Designing a minibinder for a Bacillaceae ESAT-6-like protein

This site is a long, largely helical surface where oily side chains lie among acids and bases. A binder must shield nonpolar groups from water without stranding charged ones. The target is an ESAT-6-like protein from Bacillaceae, and the binder has 91 residues. Every structure and every verdict on binding here comes from computation, not experiment.

Target sequence: MKFDVDQAISHARRLSQDADTLRDLKNSMEKYKGNIAAHWQATEVMYINDAIDHLSRKFYTLSQKLDEIGEDIVLTAHEIRNEEIEKEKAAADAAAAKSQ

Starting binder: QYSRKKIKKKLKKVLKERKELEDVVDDALLAIFIARAEDEGNGFRNRRERAKEAEAFLKEAAELKKSIYEVLSKITKRVSDVRDFLKKWFD

The two are predicted to dock like this:
Amino acid sequence: MKFDVDQAISHARRLSQDADTLRDLKNSMEKYKGNIAAHWQATEVMYINDAIDHLSRKFYTLSQKLDEIGEDIVLTAHEIRNEEIEKEKAAADAAAAKSQ
Amino acid sequence: QYSRKKIKKKLKKVLKERKELEDVVDDALLAIFIARAEDEGNGFRNRRERAKEAEAFLKEAAELKKSIYEVLSKITKRVSDVRDFLKKWFD
């Protein structure tokens, strides 16, 4: 059974898209914090800003992990496919040698 | 065969990293966000001419929370789909 590299790449691309979504949400949370700072001066705003900062850091870390998993999947998929190609070449070379 | 064993080990590492990601998502982010949002909701009210601004900011926070839940759900499903794909290719 031939390893499906295209499906592996598709999964990696979808992981990257999820990481992008997390980064977009991180940016949206930072814009929300900036809008509050521009229009609202109250003690309660500090609690909201701290929560946003904390989630923003976790979202960034999570996005990096998704990208890393996607990169690992692609790298592994190519290694599997290259191994299959090398086995096919070795088998062809062995068959040719027997014909001589 | 040696090459396949090494590759399977790498795929298991990817599955382990996915599981750690799920644990972080499920335990830390949702609990922190919910707890802080509920604690802070009652403090937005100094109102007068700011009532409309406070209401808009609370609405935007609720939309962000909803978007976060949606992304976390998608990531959970994504990790499961990747796990199933990798499991298929162990055989």

Each trial modifies the working design, the best binder so far. Substituted residues always belong to the binder, and the partners they contact belong to the target.

Trial 1. What does R50→K + R83→A + F85→H do? Binder R50 grazes target W40, R83 has no lasting partner, and F85 lies against F3, Q7, A8 and H11. Prediction: Computed affinity stays about level, so the starting binder remains the working design. The binder repositions, H85 hydrogen-bonds to target H11, and K50 and A83 make no lasting contact. The polar bond may offset the lost aromatic coverage.

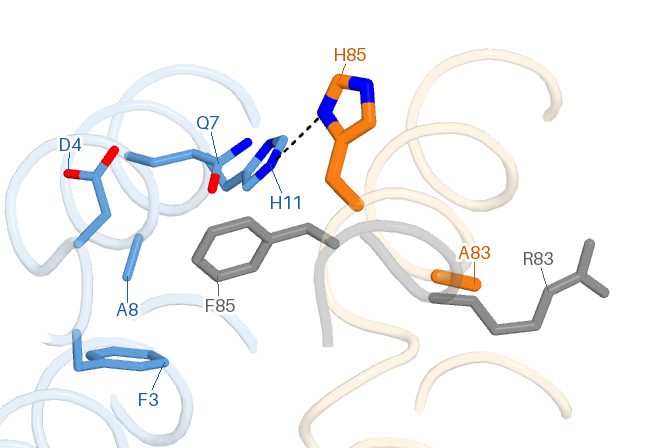
F85→H and R83→A with target F3, Q7, A8 and H11; in close-ups, old side chains are gray, new ones orange and target residues blue. Dashes in these pictures mark polar contacts in a single prediction; the text counts only contacts that most of the models share.

Trial 2. How does A35→L + F57→L fare? Binder A35 has no regular contact, while F57 rests on target Y32, N35, I36 and H39. Prediction: The pair comes out ahead in the prediction and is carried forward. L35 reaches target W40, E44 and I48, while L57 trades H39 for W40 and keeps a backbone hydrogen bond with Y32. Better coverage of this hydrophobic patch is a plausible cause, though neither leucine is tested alone.

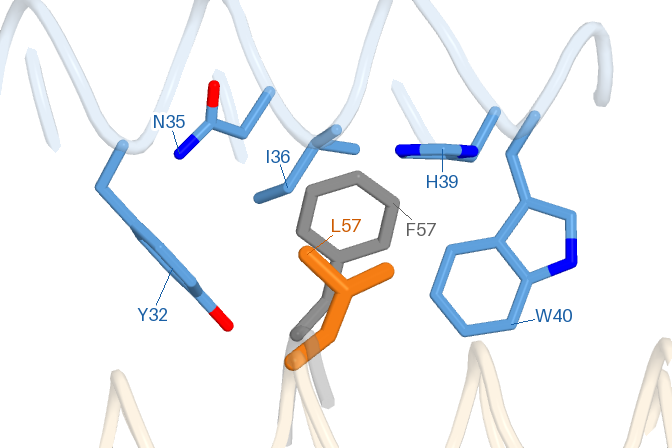
F57→L with target Y32, N35, I36, H39 and W40.

Trial 3. What follows from I32→N + E60→D + F90→L? Binder I32 touches target Y32 and I48, E60 touches Y32 and hydrogen-bonds to N35, and F90 meets F3, T76 and I80. Prediction: There is little change in silico, and the working design stands. N32 hydrogen-bonds to target Y32, D60 loses the bond to N35, and L90 disengages. A new salt bridge from binder R4 to target E83 may help compensate.

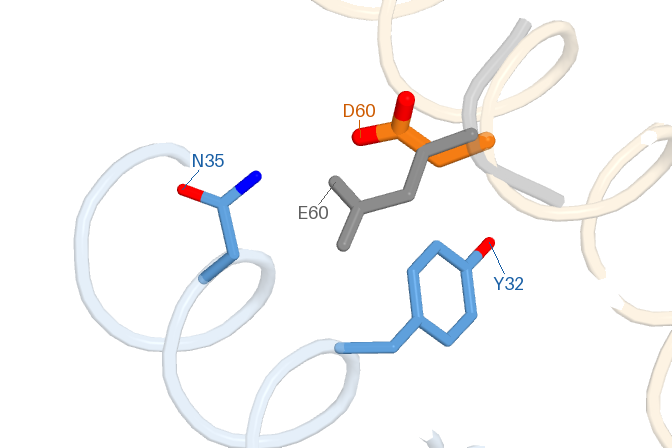
E60→D with target Y32 and N35.

Trial 4. Binder E20 forms a salt bridge with target K58, L21 sits against L55, K58 and F59, and D81 brushes H11. What happens with E20→D + L21→Q + D81→A? Prediction: Predicted affinity falls. D20 loses the bridge, Q21 only skims target L55 and L62, and A81 stays marginal. A polar amide probably suits this oily patch less well than leucine, although the other substitutions could contribute.

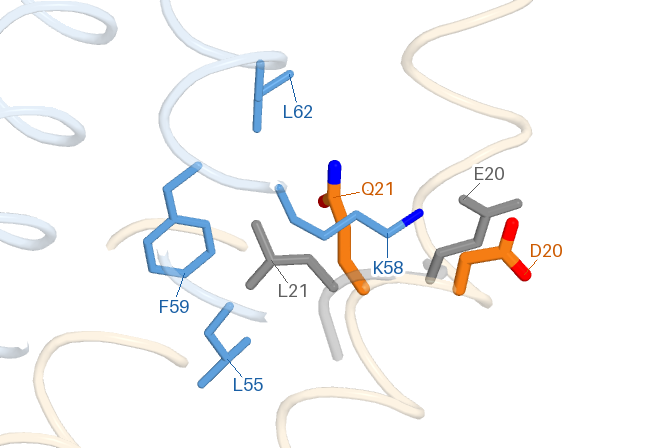
L21→Q and E20→D with target L55, K58, F59 and L62.

Trial 5. What is the effect of E17→K + I75→R? Binder E17 pairs with target K58, and I75 nestles against L22 and L66. Prediction: The variant underperforms badly in silico. K17 puts a positive charge near target K58, and R75 keeps L66 but loses L22. Charge repulsion and a charged group among leucines are both likely costs.

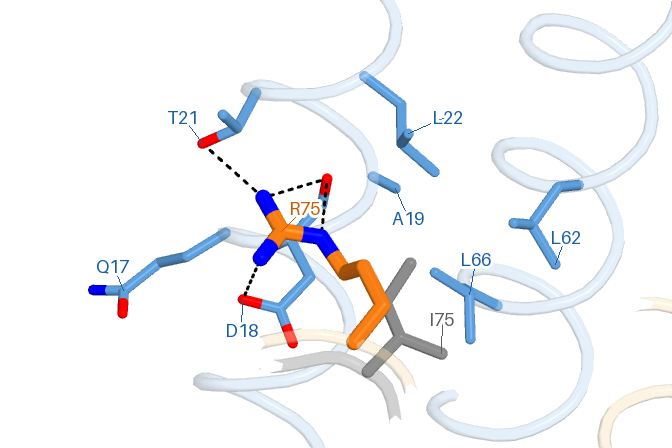
I75→R with target D18, L22, L62 and L66.

Trial 6. Binder A28 touches target A51, A31 touches I48, and D81 lightly meets H11. How does A28→M + A31→F + D81→T compare? Prediction: It comes out behind in the prediction. M28 leaves target A51 and merely grazes L55, F31 still contacts I48, and T81 remains peripheral. The larger side chains find no firm new partners, so their bulk may be awkward here.

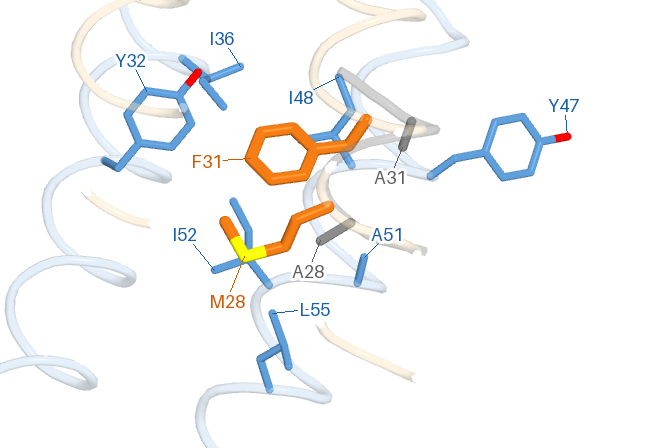
A31→F and A28→M with target I48, A51 and L55.

Trial 7. What about I32→N + E60→D + I75→R? Binder I32 contacts target Y32 and I48, E60 contacts Y32 and N35, and I75 contacts L22 and L66. Prediction: Predicted affinity falls steeply. N32 disengages, D60 keeps only target Y32, and R75 lies against L62 and L66. The first two substitutions are tolerated in trial 3, which points to arginine in a leucine-lined site as the likely problem.

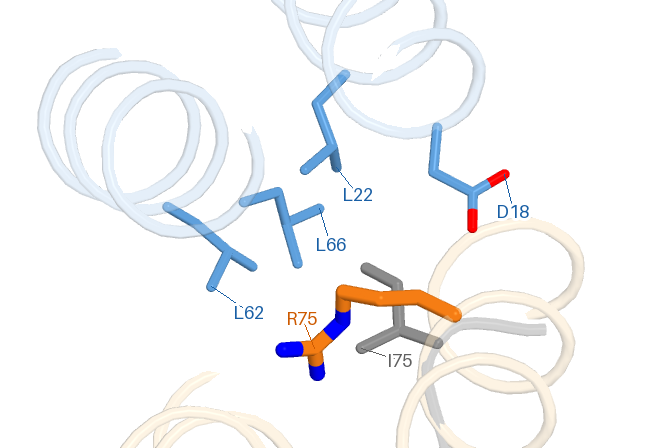
I75→R with target D18, L22, L62 and L66.

Trial 8. Where does E60→D + I75→R + F85→H lead? Binder E60 meets target Y32 and N35, I75 meets L22 and L66, and F85 covers F3, Q7, A8 and H11. Prediction: This variant comes out far behind in the prediction. Its placement is too uncertain for contacts to be read. Suspicion again falls on R75, since each of the other substitutions has appeared in a neutral trial.

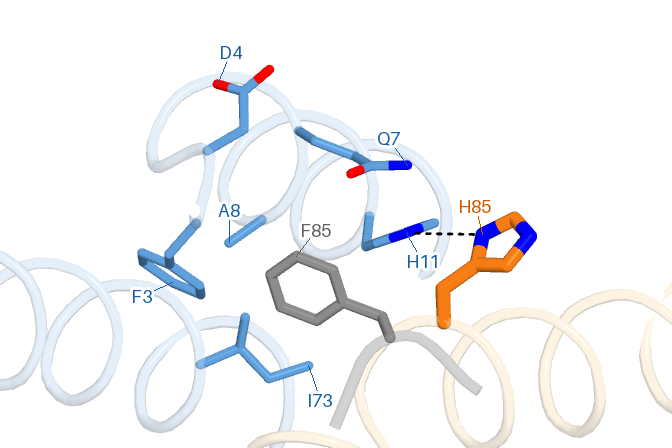
F85→H with target F3, Q7, A8 and H11.

Trial 9. Binder A31 rests on target I48, A61 on Y32, and V82 on H11 and I73. What does A31→K + A61→F + V82→T do? Prediction: Modelled affinity is essentially unchanged, and the substitutions are not kept. K31 skims target Y47 and I48, F61 stays on Y32, and T82 gives up I73 while hydrogen-bonding to H11. Threonine is close to valine in size, and its hydroxyl may repay the lost contact.

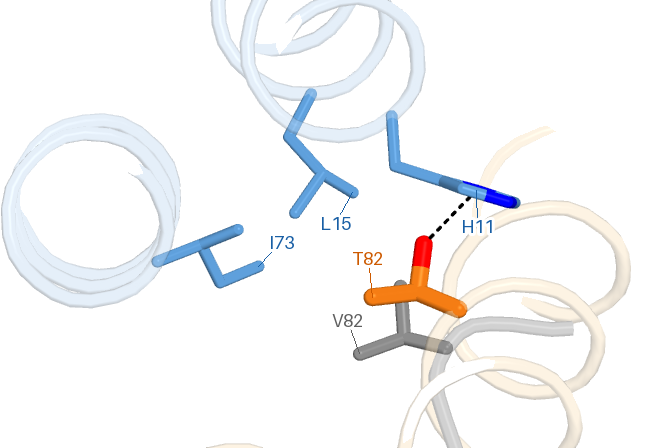
V82→T with target H11, L15 and I73.

Trial 10. How does I7→M + E20→D + L57→W fare? Binder I7 touches target D72 and I73, E20 pairs with K58, and L57 meets Y32, N35, I36 and W40. Prediction: The working design outperforms this variant in silico. M7 moves to target T76, D20 loses its bridge, and W57 retains only I36. Tryptophan may be too bulky to settle where leucine does, but its share of the loss is unknown.

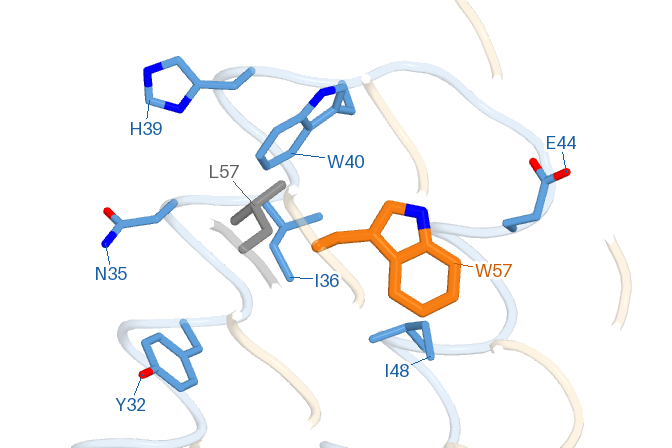
L57→W with target Y32, N35, I36 and W40.

Trial 11. Binder K10 forms salt bridges with target E68 and D72 and touches I69, E20 pairs with K58, and E38 lies near the like-charged E44. What follows from K10→I + E20→A + E38→A? Prediction: Predicted affinity rises, and this becomes the working design. The binder settles differently, with I10 against target D72 and I73, A38 against W40 and I48, and A20 unengaged. Relieved repulsion and added nonpolar contact together seem to outweigh the surrendered salt bridges.

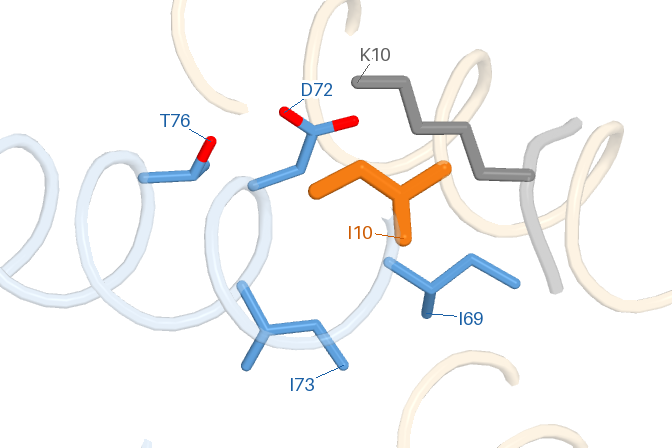
K10→I with target I69, D72, I73 and T76, the old binder superimposed on the new pose.

Trial 12. What happens with S3→L + I10→M + A31→S? Binder S3 touches target I80 and hydrogen-bonds to E83, I10 meets D72 and I73, and A31 brushes A51 and L55. Prediction: The set underperforms by a wide margin in silico. The binder moves, taking L3 to target L75 and T76 and M10 to K65 and I69, while S31 loses touch. The first helix appears to slip out of its earlier alignment, possibly because the contacts that located it are gone.

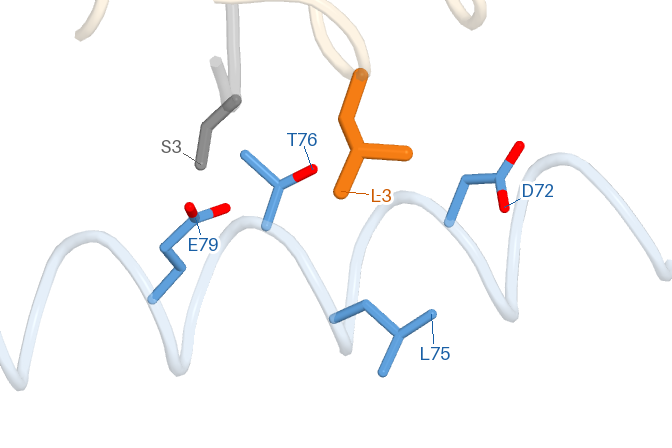
S3→L with target D72, L75, T76 and E79, the old binder superimposed on the new pose.

Trial 13. Binder E53 rests against target H39, and L64 against S28, M29 and Y32. How does E53→N + L64→Y compare? Prediction: Computed affinity drops. N53 and Y64 hydrogen-bond to the target backbone at H39 and S28, respectively, but Y64 loses M29. Binder E60 and A61 also lose interactions with target Y32, suggesting that the new bonds do not repay a disturbed fit.

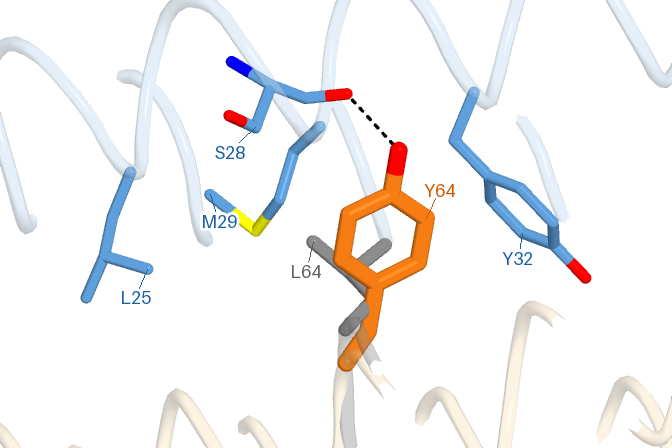
L64→Y with target L25, S28, M29 and Y32.

Trial 14. What is the effect of K6→Q + I34→K + L57→M? Binder K6 forms a salt bridge with target E79, I34 lies on Y47 and I48, and L57 on N35 and I36. Prediction: The variant lands far behind in the prediction. Q6 and K34 both disengage, although M57 adds target Y32 and W40. Losing an ion pair and a hydrophobic contact probably outweighs anything methionine offers.

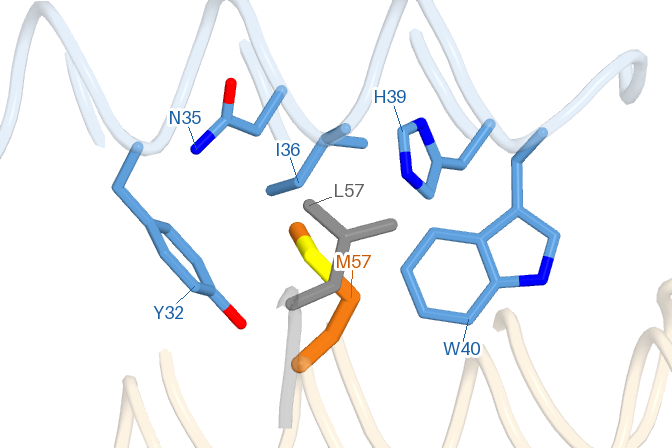
L57→M with target Y32, N35, I36 and W40.

Trial 15. Binder E17 touches target K65 and I69, while R78 lies along R14 and L15, near the former's positive charge, and forms a salt bridge with D18. What does E17→D + R78→H do? Prediction: Predicted affinity falls. D17 keeps the same partners, while H78 loses target L15 and holds D18 by a hydrogen bond instead. Arginine's reach and charge may be worth the repulsion from R14.

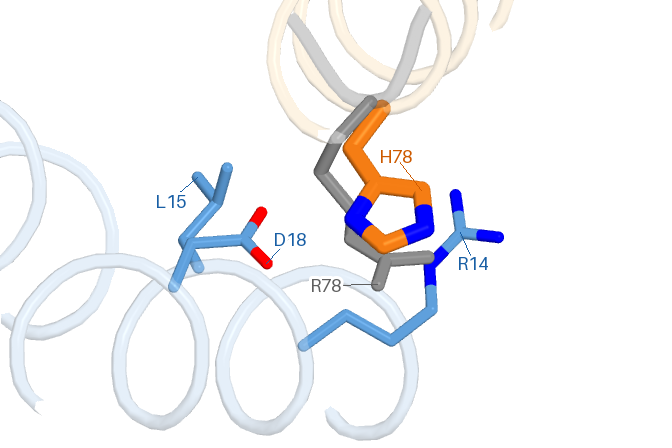
R78→H with target R14, L15 and D18.

Trial 16. How does E17→K + V24→I + A61→G fare? Binder E17 meets target K65 and I69, V24 meets K58 and F59, and A61 meets Y32. Prediction: It underperforms severely in silico. I24 adds target L62, but K17 brings like charge near K65 and G61 hardly reaches Y32. Repulsion would fit trial 5, and glycine also tends to destabilize helices.

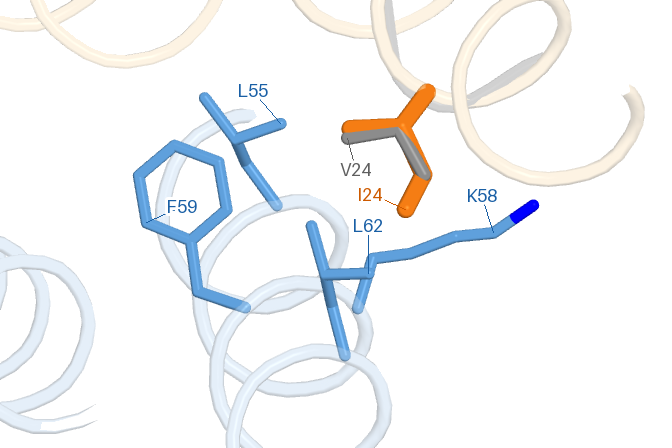
V24→I with target L55, K58, F59 and L62.

Trial 17. Binder I10 sits against target D72 and I73, and V14 against I69. What follows from I10→V + V14→L? Prediction: Modelled affinity falls sharply. Both new residues keep the same partners, and binder I7 loses target F3 and E60 its backbone bond to Y32. These contacts do not clearly explain so large a loss.

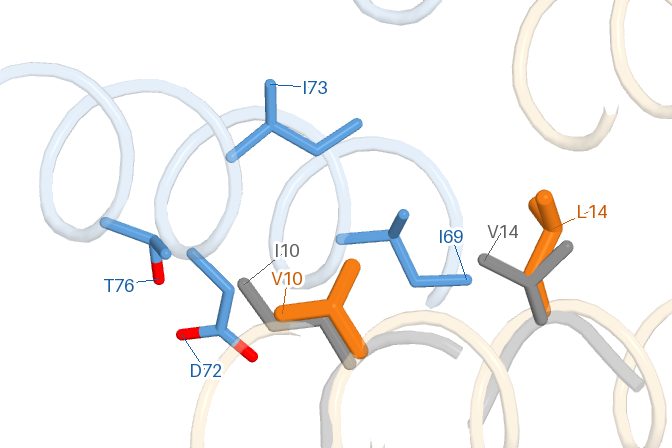
I10→V and V14→L with target I69, D72, I73 and T76.

The best design overall is that of trial 11, carrying K10→I + E20→A + A35→L + E38→A + F57→L. It comes out far ahead of the starting binder in the prediction, with a confidently modelled interface.

Final binder: QYSRKKIKKILKKVLKERKALEDVVDDALLAIFILRAADEGNGFRNRRERAKEAEALLKEAAELKKSIYEVLSKITKRVSDVRDFLKKWFD

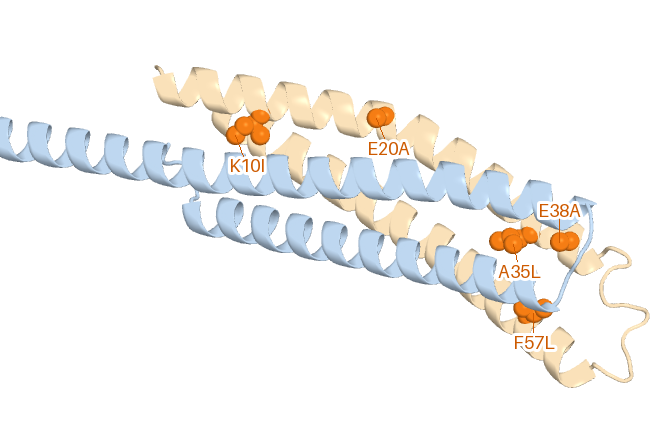
The final complex, with the target pale blue, the binder pale orange and side chains that differ from the start as orange spheres.

The predictions favor a two-helix binder with well-fitted nonpolar side chains along the site. Binder I75 covers target L22 and L66, while L35, L57, A61 and L64 surround Y32 and its neighbors. Binder I34 and a small, uncharged A38 cover the region of target W40, Y47 and I48. Farther along, binder I10 and V14 meet target I69, D72 and I73, and F85 covers F3 and H11, though histidine at 85 is tolerated in the starting design.

Among polar groups, the models favor binder R78 opposite target D18, K6 opposite E79, S3 beside E83 and glutamate at 17 near K65. Not every salt bridge appears necessary, since those of binder K10 and E20 are given up on the way.

The predictions argue most consistently against arginine at binder position 75 and lysine at 17. They also caution against polar residues at 21 and 34, added bulk at 28, 57 and 64, glycine at 61, and resizing 10 and 14. Because every trial combines substitutions, each of these preferences is an inference.